# A minibinder against Chryseobacterium taichungense glutamine cyclotransferase

The starting design is a 69-residue minibinder with an N-terminal strand followed by two helices. Its target is glutamine cyclotransferase from Chryseobacterium taichungense, and the sequence used may be a single domain of that protein.

Target sequence: MGEGWGLTYDGKNLIASDGTKNIYFLEVSDPSKMVRYISVAGNTEAYDQLNELEYHNGFIYANVWQKPIILKINPKNGEVVGKFDFTEIAKLNTKDPTNDVLNGIAFKGDHMLVTGKLWPKIYEVSIQ

Starting design: MTLKLKIKEVEADPKSKFSKLFRKVIELQRLRYRAFSEYQKGKITLEEFQEAIAAVKIAKAAFDKYLAQ

Computed backbone of the complex, before any changes:
């Protein structure tokens, strides 16, 4: 497995990406055992290359490799229920968005905190 | 399904406690993934990998405590 694929934890299972459209749920006590998987489905936007993952309040948040996009995903069925587009703030923080991509997702309550690999700044994000 | 977002800059000082705690969570999340990869390759034990999982939990709890002040 190459660099940059993601792993998070929902309090019961490990949740892993492998750069495909699939997200895998694994046993913590034996991570070689897959409990189940989901296939992430968007509308007209085909987003495989799922990378960094974060689980928060019942949803999986996934960044798409080398894009300033985070997907909000229903862990029950893989449905993309929202897309966070950070194109404008990525341009403000980097001259080379293919090398200095979104890299880091955390939460402050219901608000997302995001930064990029070499970004000087941290941003708080909420849905209007 | 592109969401309409409110985005505000919340930290620009890399030496602030906010920045240090936030970036610690992010760093440990990256290390947890690397530990998972090393475990799958047989280079570290399950126990070593589980320590990486626990480290993220501890860092998130510390950050959450700071944010609640």
């Amino acid at each position: 497995m190459g660099e940059g694929w993601g792993l998070t934890y929902d309090g019961k299972n490990l949740i892993a990406s492998d750069g495909t459209k699939n997200i895998y749920f694994l046993e913590v006590s034996d991570p070689s055992k897959m409990v189940r998987y989901i296939s992430v489905a968007g509308n007209t936007e085909a987003y495989d290359q799922l990378n960094e993952l974060e689980y928060h309040n019942g949803f999986i948040y996934a960044n798409v490799w080398q894009k300033p996009i985070i997907l909000k995903i229903n862990p029950k069925n893989g449905e993309v229920v929202g897309k966070f587009d950070f194109t404008e703030i990525a341009k403000l923080n980097t001259k080379d968005p293919t090398n200095d991509v979104l890299n880091g997702i955390a939460f402050k309550g219901d608000h997302m905190l995001v930064t990029g690999k070499l970004w000087p700044k941290i941003y708080e994000v909420s849905i209007q | 399904m592109t969401l309409k977002l409110k985005i505000k800059e919340v930290e620009a000082d890399p030496k602030s406690k906010f920045s240090k705690l936030f970036r610690k969570v992010i760093e440990l999340q990256r290390l947890r993934y690397r530990a998972f990869s090393e475990y799958q390759k047989g280079k570290i034990t399950l126990e070593e990998f589980q320590e990486a999982i626990a480290a993220v939990k501890i860092a998130k709890a510390a950050f959450d405590k700071y944010l609640a002040q």

The binder's strand and its flanking loops pair, backbone to backbone, with the target's C-terminal stretch from Ile122 to Gln128. Helix 1 runs from a hydrophobic patch around target Leu113 and Ile122 to the target's N-terminal strand around Trp5 and Leu7. Helix 2 lies alongside, reaching from target Pro31 to Lys108.

All structures and binding outcomes here are computed predictions, with no affinity measurements behind them. Each candidate makes one substitution in the reference, the best design so far, and is compared with it.

## The N-terminal segment and the edge of helix 2

With Leu3Ile, predicted affinity falls. In the binder's N-terminal loop, Leu3 rests against target Gly82, Lys83, Phe84 and Ile127 and shares a backbone hydrogen bond with Lys83. Isoleucine keeps that bond but no longer packs against Lys83 or Ile127. Binder Thr2 also loses hold of target Lys83, and binder Met1 leaves target Val80. As the two side chains are isomers, shape is the likely cause: a branch next to the backbone may fit poorly here.

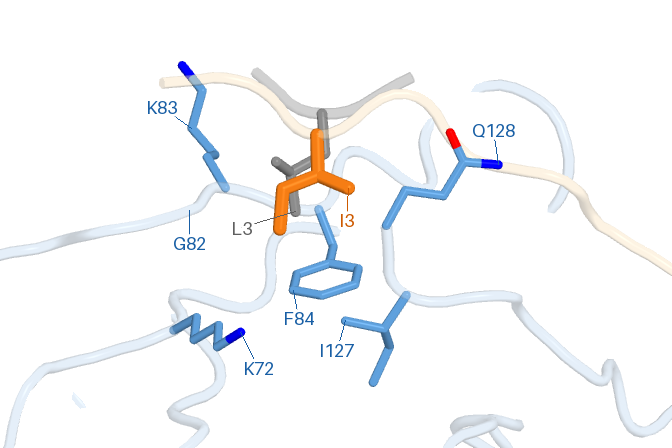
Leu3Ile near target Gly82, Lys83, Phe84 and Ile127, with the old side chain in gray, the new one in orange and target residues in blue. Only one of the repeated predictions is pictured each time, with dashes for its possible hydrogen bonds; a bond that most other predictions lack is treated as absent in the text.

Ala12Gly leaves the modelled interaction about as strong as before. Ala12, in the loop after the binder's strand, only grazes target Pro120 and Lys121, and glycine just brushes Pro120. Binder Met1 loses its contact with target Val80. The missing methyl group appears to contribute little, and the starting design remains the reference.

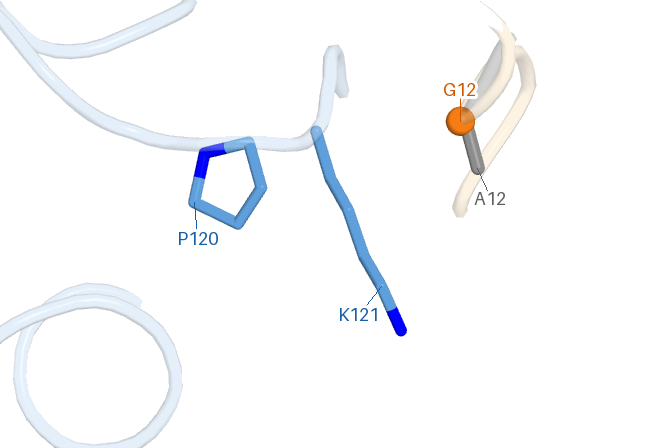
Ala12Gly beside target Pro120 and Lys121.

Leu46Val performs on a par with the reference in silico. Both side chains reach from helix 2 to target Pro31, so the shorter one seems sufficient. The contacts of binder Met1 with target Val80 and binder Thr2 with target Lys83 disappear here too, which suggests that their loss alone does not explain the Leu3Ile result.

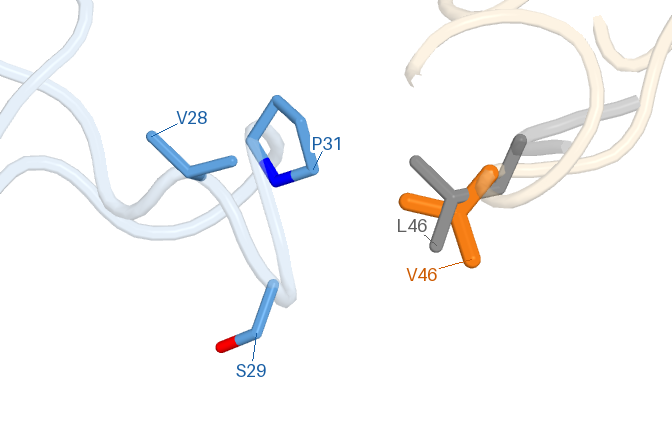
Leu46Val with target Val28, Ser29 and Pro31.

Lys6Tyr is expected neither to help nor to hurt. Either residue at this strand position makes a backbone hydrogen bond with target Ser126 and lies against target Gln128. Backbone pairing does not require a particular side chain, which may explain the tolerance. Small gains elsewhere, including a hydrogen bond from the backbone of binder Leu5 to target Gln128, bring no net advantage.

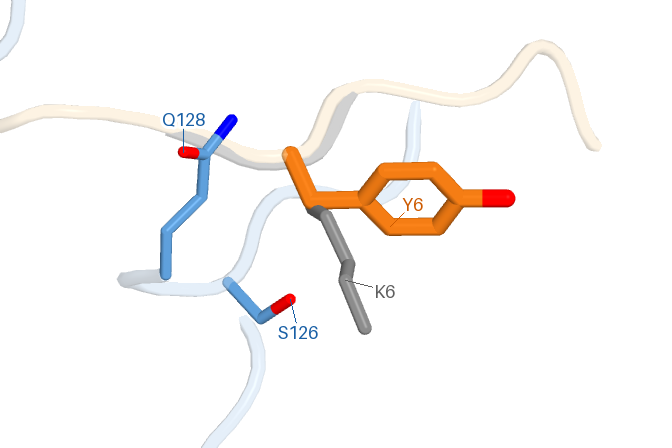
Lys6Tyr next to target Ser126 and Gln128.

## The helical face

Predicted affinity holds steady with Ile26Tyr. In helix 1, Ile26 covers target Gly104 and Ile105. Tyrosine shifts toward target Asn103 and hydrogen-bonds to it, keeping Gly104 but giving up Ile105. Binder Arg30 meanwhile loses its own bond to Asn103, so the new polar contact may simply replace an existing one.

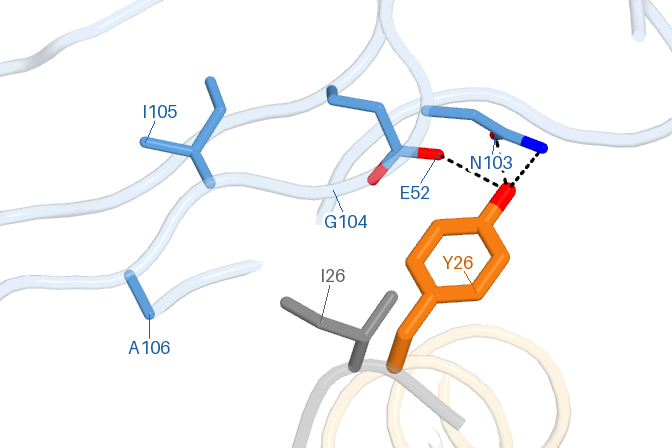
Ile26Tyr among target Asn103, Gly104 and Ile105.

Arg23Lys makes no appreciable difference to the modelled interaction. Arg23 in helix 1 leans on target Ile122, whereas lysine keeps the positive charge but finds no lasting partner on the target. The contact seems dispensable, perhaps because binder Val10, Phe18 and Phe22 also surround Ile122.

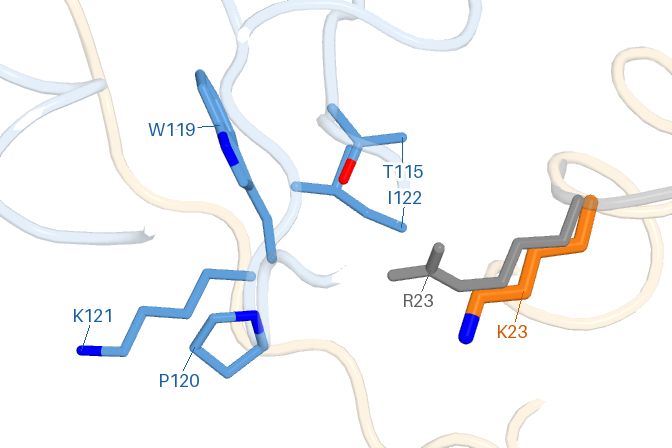
Arg23Lys near target Trp119, Pro120, Lys121 and Ile122.

The Ile53Tyr candidate roughly matches the reference in silico. On helix 2, the aromatic ring meets target Leu14 just as isoleucine does. Binder Phe36 picks up target Ala16 and Pro31, and binder Arg23 bonds to the backbone of target Trp119, but binder Gln50 and Thr2 lose their hydrogen bonds to the target. These shifts may offset each other.

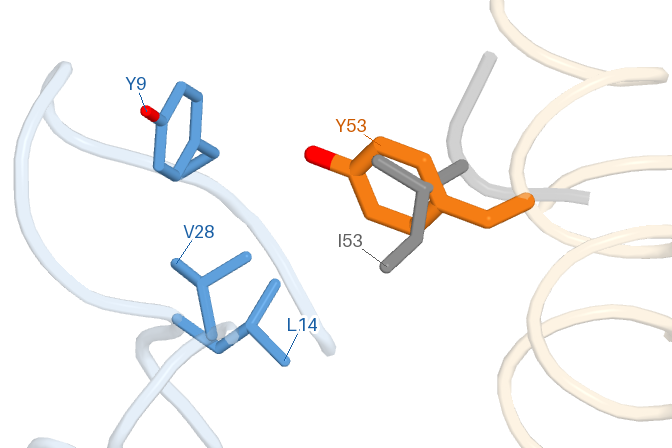
Ile53Tyr with target Tyr9, Leu14 and Val28.

Ile26Leu leaves predicted affinity essentially unchanged. Leucine stays on target Gly104 and loses Ile105, while binder Arg23 gains a bond to the backbone of target Trp119. Isoleucine, tyrosine and leucine all cover Gly104 and fare alike, so this position appears to accept large side chains of quite different shapes.

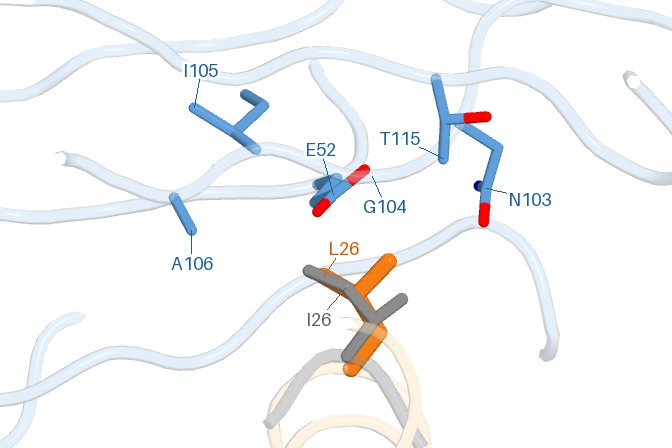
Ile26Leu beside target Gly104, Ile105 and Ala106.

With Arg32Phe, the modelled interaction is about level with the reference. Arg32 in helix 1 lies along target Leu7 and hydrogen-bonds to its backbone. Phenylalanine cannot make that bond but spreads over target Leu7, Thr8 and Leu14, while binder Ile53 moves from target Leu14 to Tyr9. Broader nonpolar contact plausibly compensates for the lost bond.

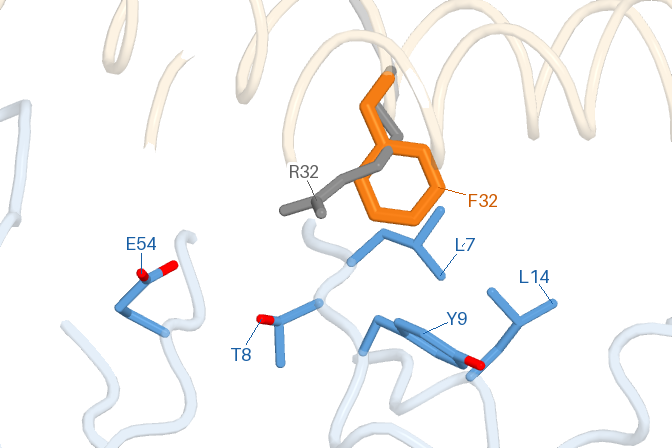
Arg32Phe near target Leu7, Thr8, Tyr9 and Leu14.

Tyr39Phe is predicted to be neutral. Either ring on helix 1 sits against target Pro31, a common pairing between aromatic residues and proline, and binder Leu46 adds a contact with target Ser29. The hydroxyl group seems unnecessary. No substitution so far is carried forward.

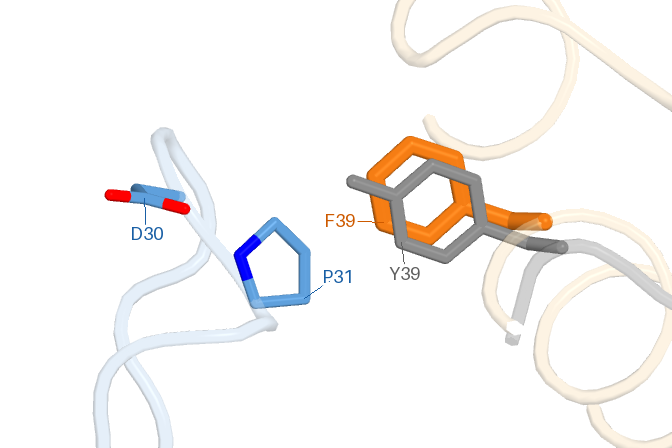
Tyr39Phe next to target Asp30 and Pro31.

## The N-terminal segment and the far half of helix 1

Leu3Thr underperforms the reference in silico. Threonine hydrogen-bonds to the backbone of target Lys83 and still touches Ile127, but leucine's backbone-to-backbone bond and its packing against Gly82, Lys83 and Phe84 are gone. Binder Thr2 also parts from Lys83, and a new bond from binder Tyr33 to the backbone of target Trp5 does not make up the difference. Threonine is smaller and more polar than leucine and, like isoleucine, branches at the beta carbon. Both results suggest that this site prefers leucine's shape, and Leu3 stays.

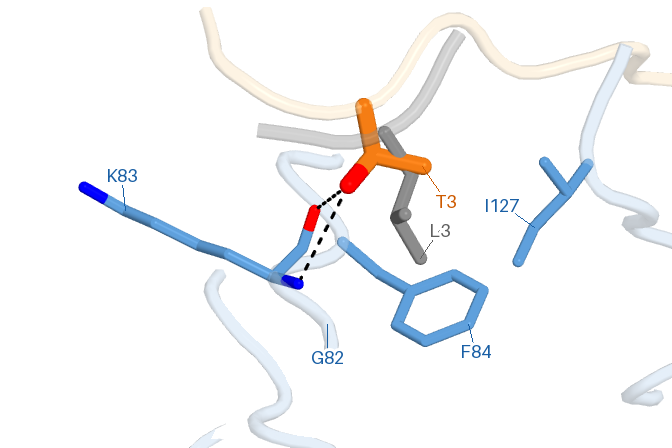
Leu3Thr among target Gly82, Lys83, Phe84 and Ile127.

With Tyr33Leu, predicted affinity rises, and this candidate becomes the reference. Tyrosine and leucine at this helix 1 position both lie over target Trp5 and Gly6, so the contacts do not explain the gain. One possibility is that a compact aliphatic side chain settles more easily than a phenol ring against the backbone exposed at a glycine.

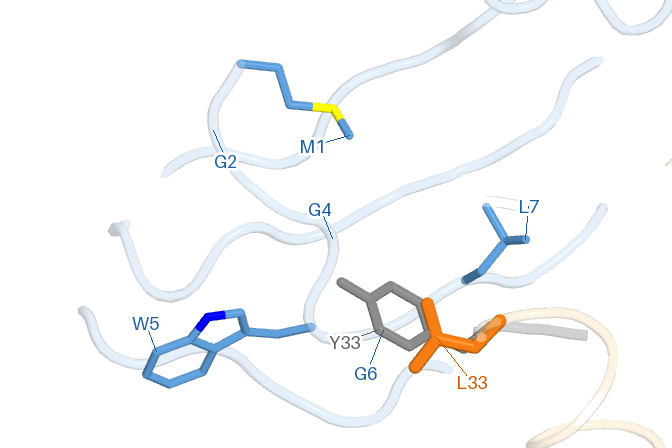
Tyr33Leu with target Gly4, Trp5, Gly6 and Leu7.

Lys6Arg, added to the reference carrying Leu33, has little effect on predicted affinity. The backbone bond to target Ser126 and the contact with target Gln128 both persist, and binder Met1 gains a contact with target Gly82. Arginine, like tyrosine, does about as well as lysine, consistent with a position that works mainly through its backbone. Lys6 is retained.

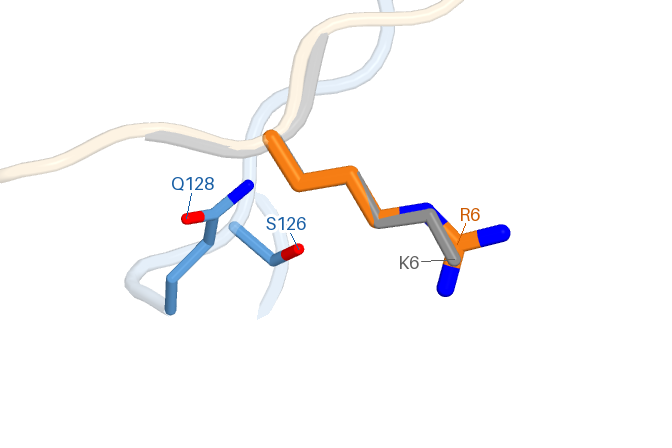
Lys6Arg beside target Ser126 and Gln128.

Ser37Asn makes the modelled interaction stronger and joins Tyr33Leu in the reference. Ser37, one turn along helix 1 from Leu33, has no consistent contact with the target. Asparagine reaches target Glu3 and Gly4 and hydrogen-bonds to the Gly4 backbone. Nearby, binder Leu33 extends to target Gly4, binder Phe36 meets target Ala16, and binder Gln40 bonds to the backbone of target Pro31, although binder Ile53 leaves target Leu14.

The longer amide side chain probably spans a gap that serine cannot, and may help seat this part of the helix. It is tested only alongside Leu33, so its effect with Tyr33 is unknown.

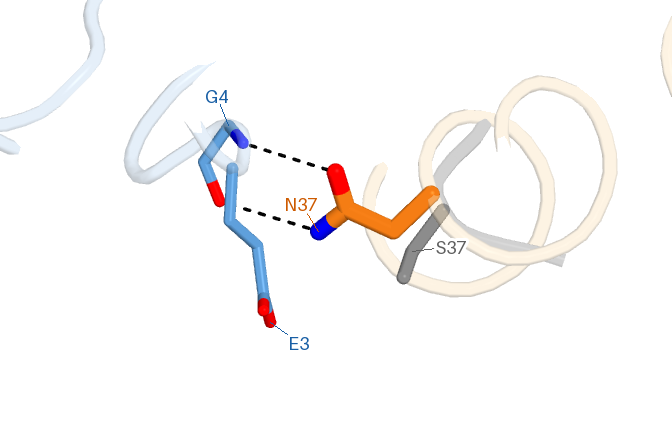
Ser37Asn next to target Glu3 and Gly4.

Lys4Thr keeps pace with the new reference in silico and is not adopted. Lys4, in the loop just before the binder's strand, holds target Gln128 through a backbone hydrogen bond. Threonine preserves the bond and also nestles against Gln128. Binder Met1 gains target Gly42 and Val80, and binder Thr2 gains target Lys83, again suggesting that contacts at the very tip of the chain count for little.

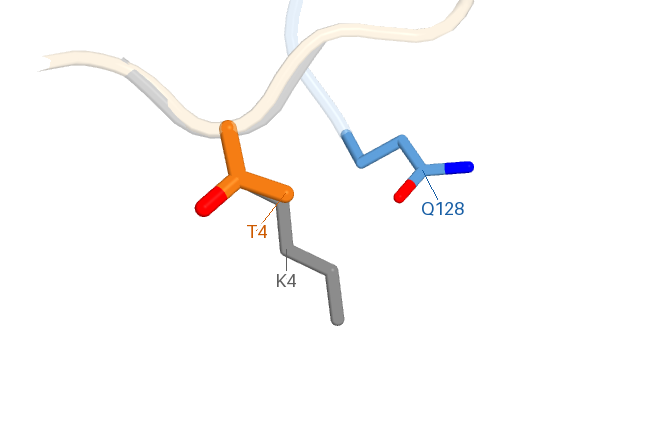
Lys4Thr with target Gln128.

For Lys4Phe, predicted affinity stays about the same, and the reference stands. The backbone bond to target Gln128 remains and binder Met1 again reaches target Gly42 and Val80, but the ring finds no steady packing partner. Charged, small polar and aromatic residues all fare alike here, which points to the backbone as the part that matters.

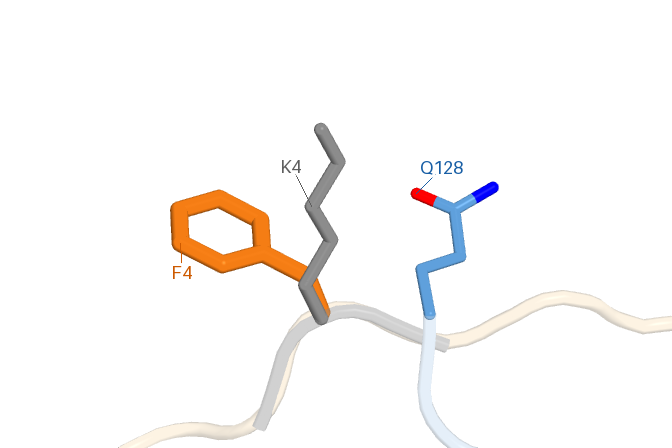
Lys4Phe beside target Gln128.

## The whole interface

The best design overall is Tyr33Leu/Ser37Asn. It outperforms the starting design in silico by a large margin, and its interface is predicted with confidence.

Final design: MTLKLKIKEVEADPKSKFSKLFRKVIELQRLRLRAFNEYQKGKITLEEFQEAIAAVKIAKAAFDKYLAQ

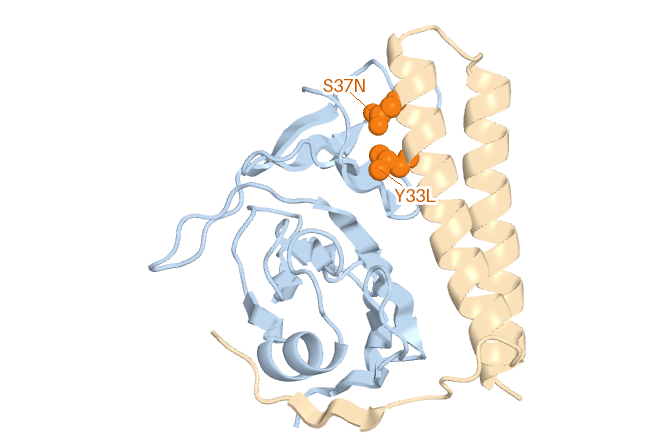
The final complex, with the target in pale blue, the binder in pale orange and the Tyr33Leu/Ser37Asn side chains as orange spheres.

The predictions favor a binder that pairs its backbone with the target's C-terminal stretch and lays hydrophobic side chains beside it. Binder Leu3, Leu5, Ile7 and Val10 cover the surface around target Phe84, Tyr123 and Val125. Binder Phe18, Phe22 and Phe63 gather around target Leu113, and binder Phe36 and Phe49 around target Leu7. Salt bridges link binder Glu9, Lys41 and Lys60 to target Lys121, Glu3 and Glu54, respectively. Apart from Leu3, these positions are not varied, so their importance is inferred from the modelled structure alone.

The predicted gains lie where helix 1 meets target Glu3 to Gly6. There the models favor aliphatic leucine over tyrosine at binder position 33 and, at position 37, an asparagine whose polar side chain is long enough to reach the target. At binder position 3 they favor keeping leucine and avoiding the beta-branched isoleucine and threonine. Binder positions 4, 6, 12, 23, 26, 32, 39, 46 and 53 tolerate the substitutions tried, and little is expected from changing a side chain where the backbone does the binding, or from trading one contact for another.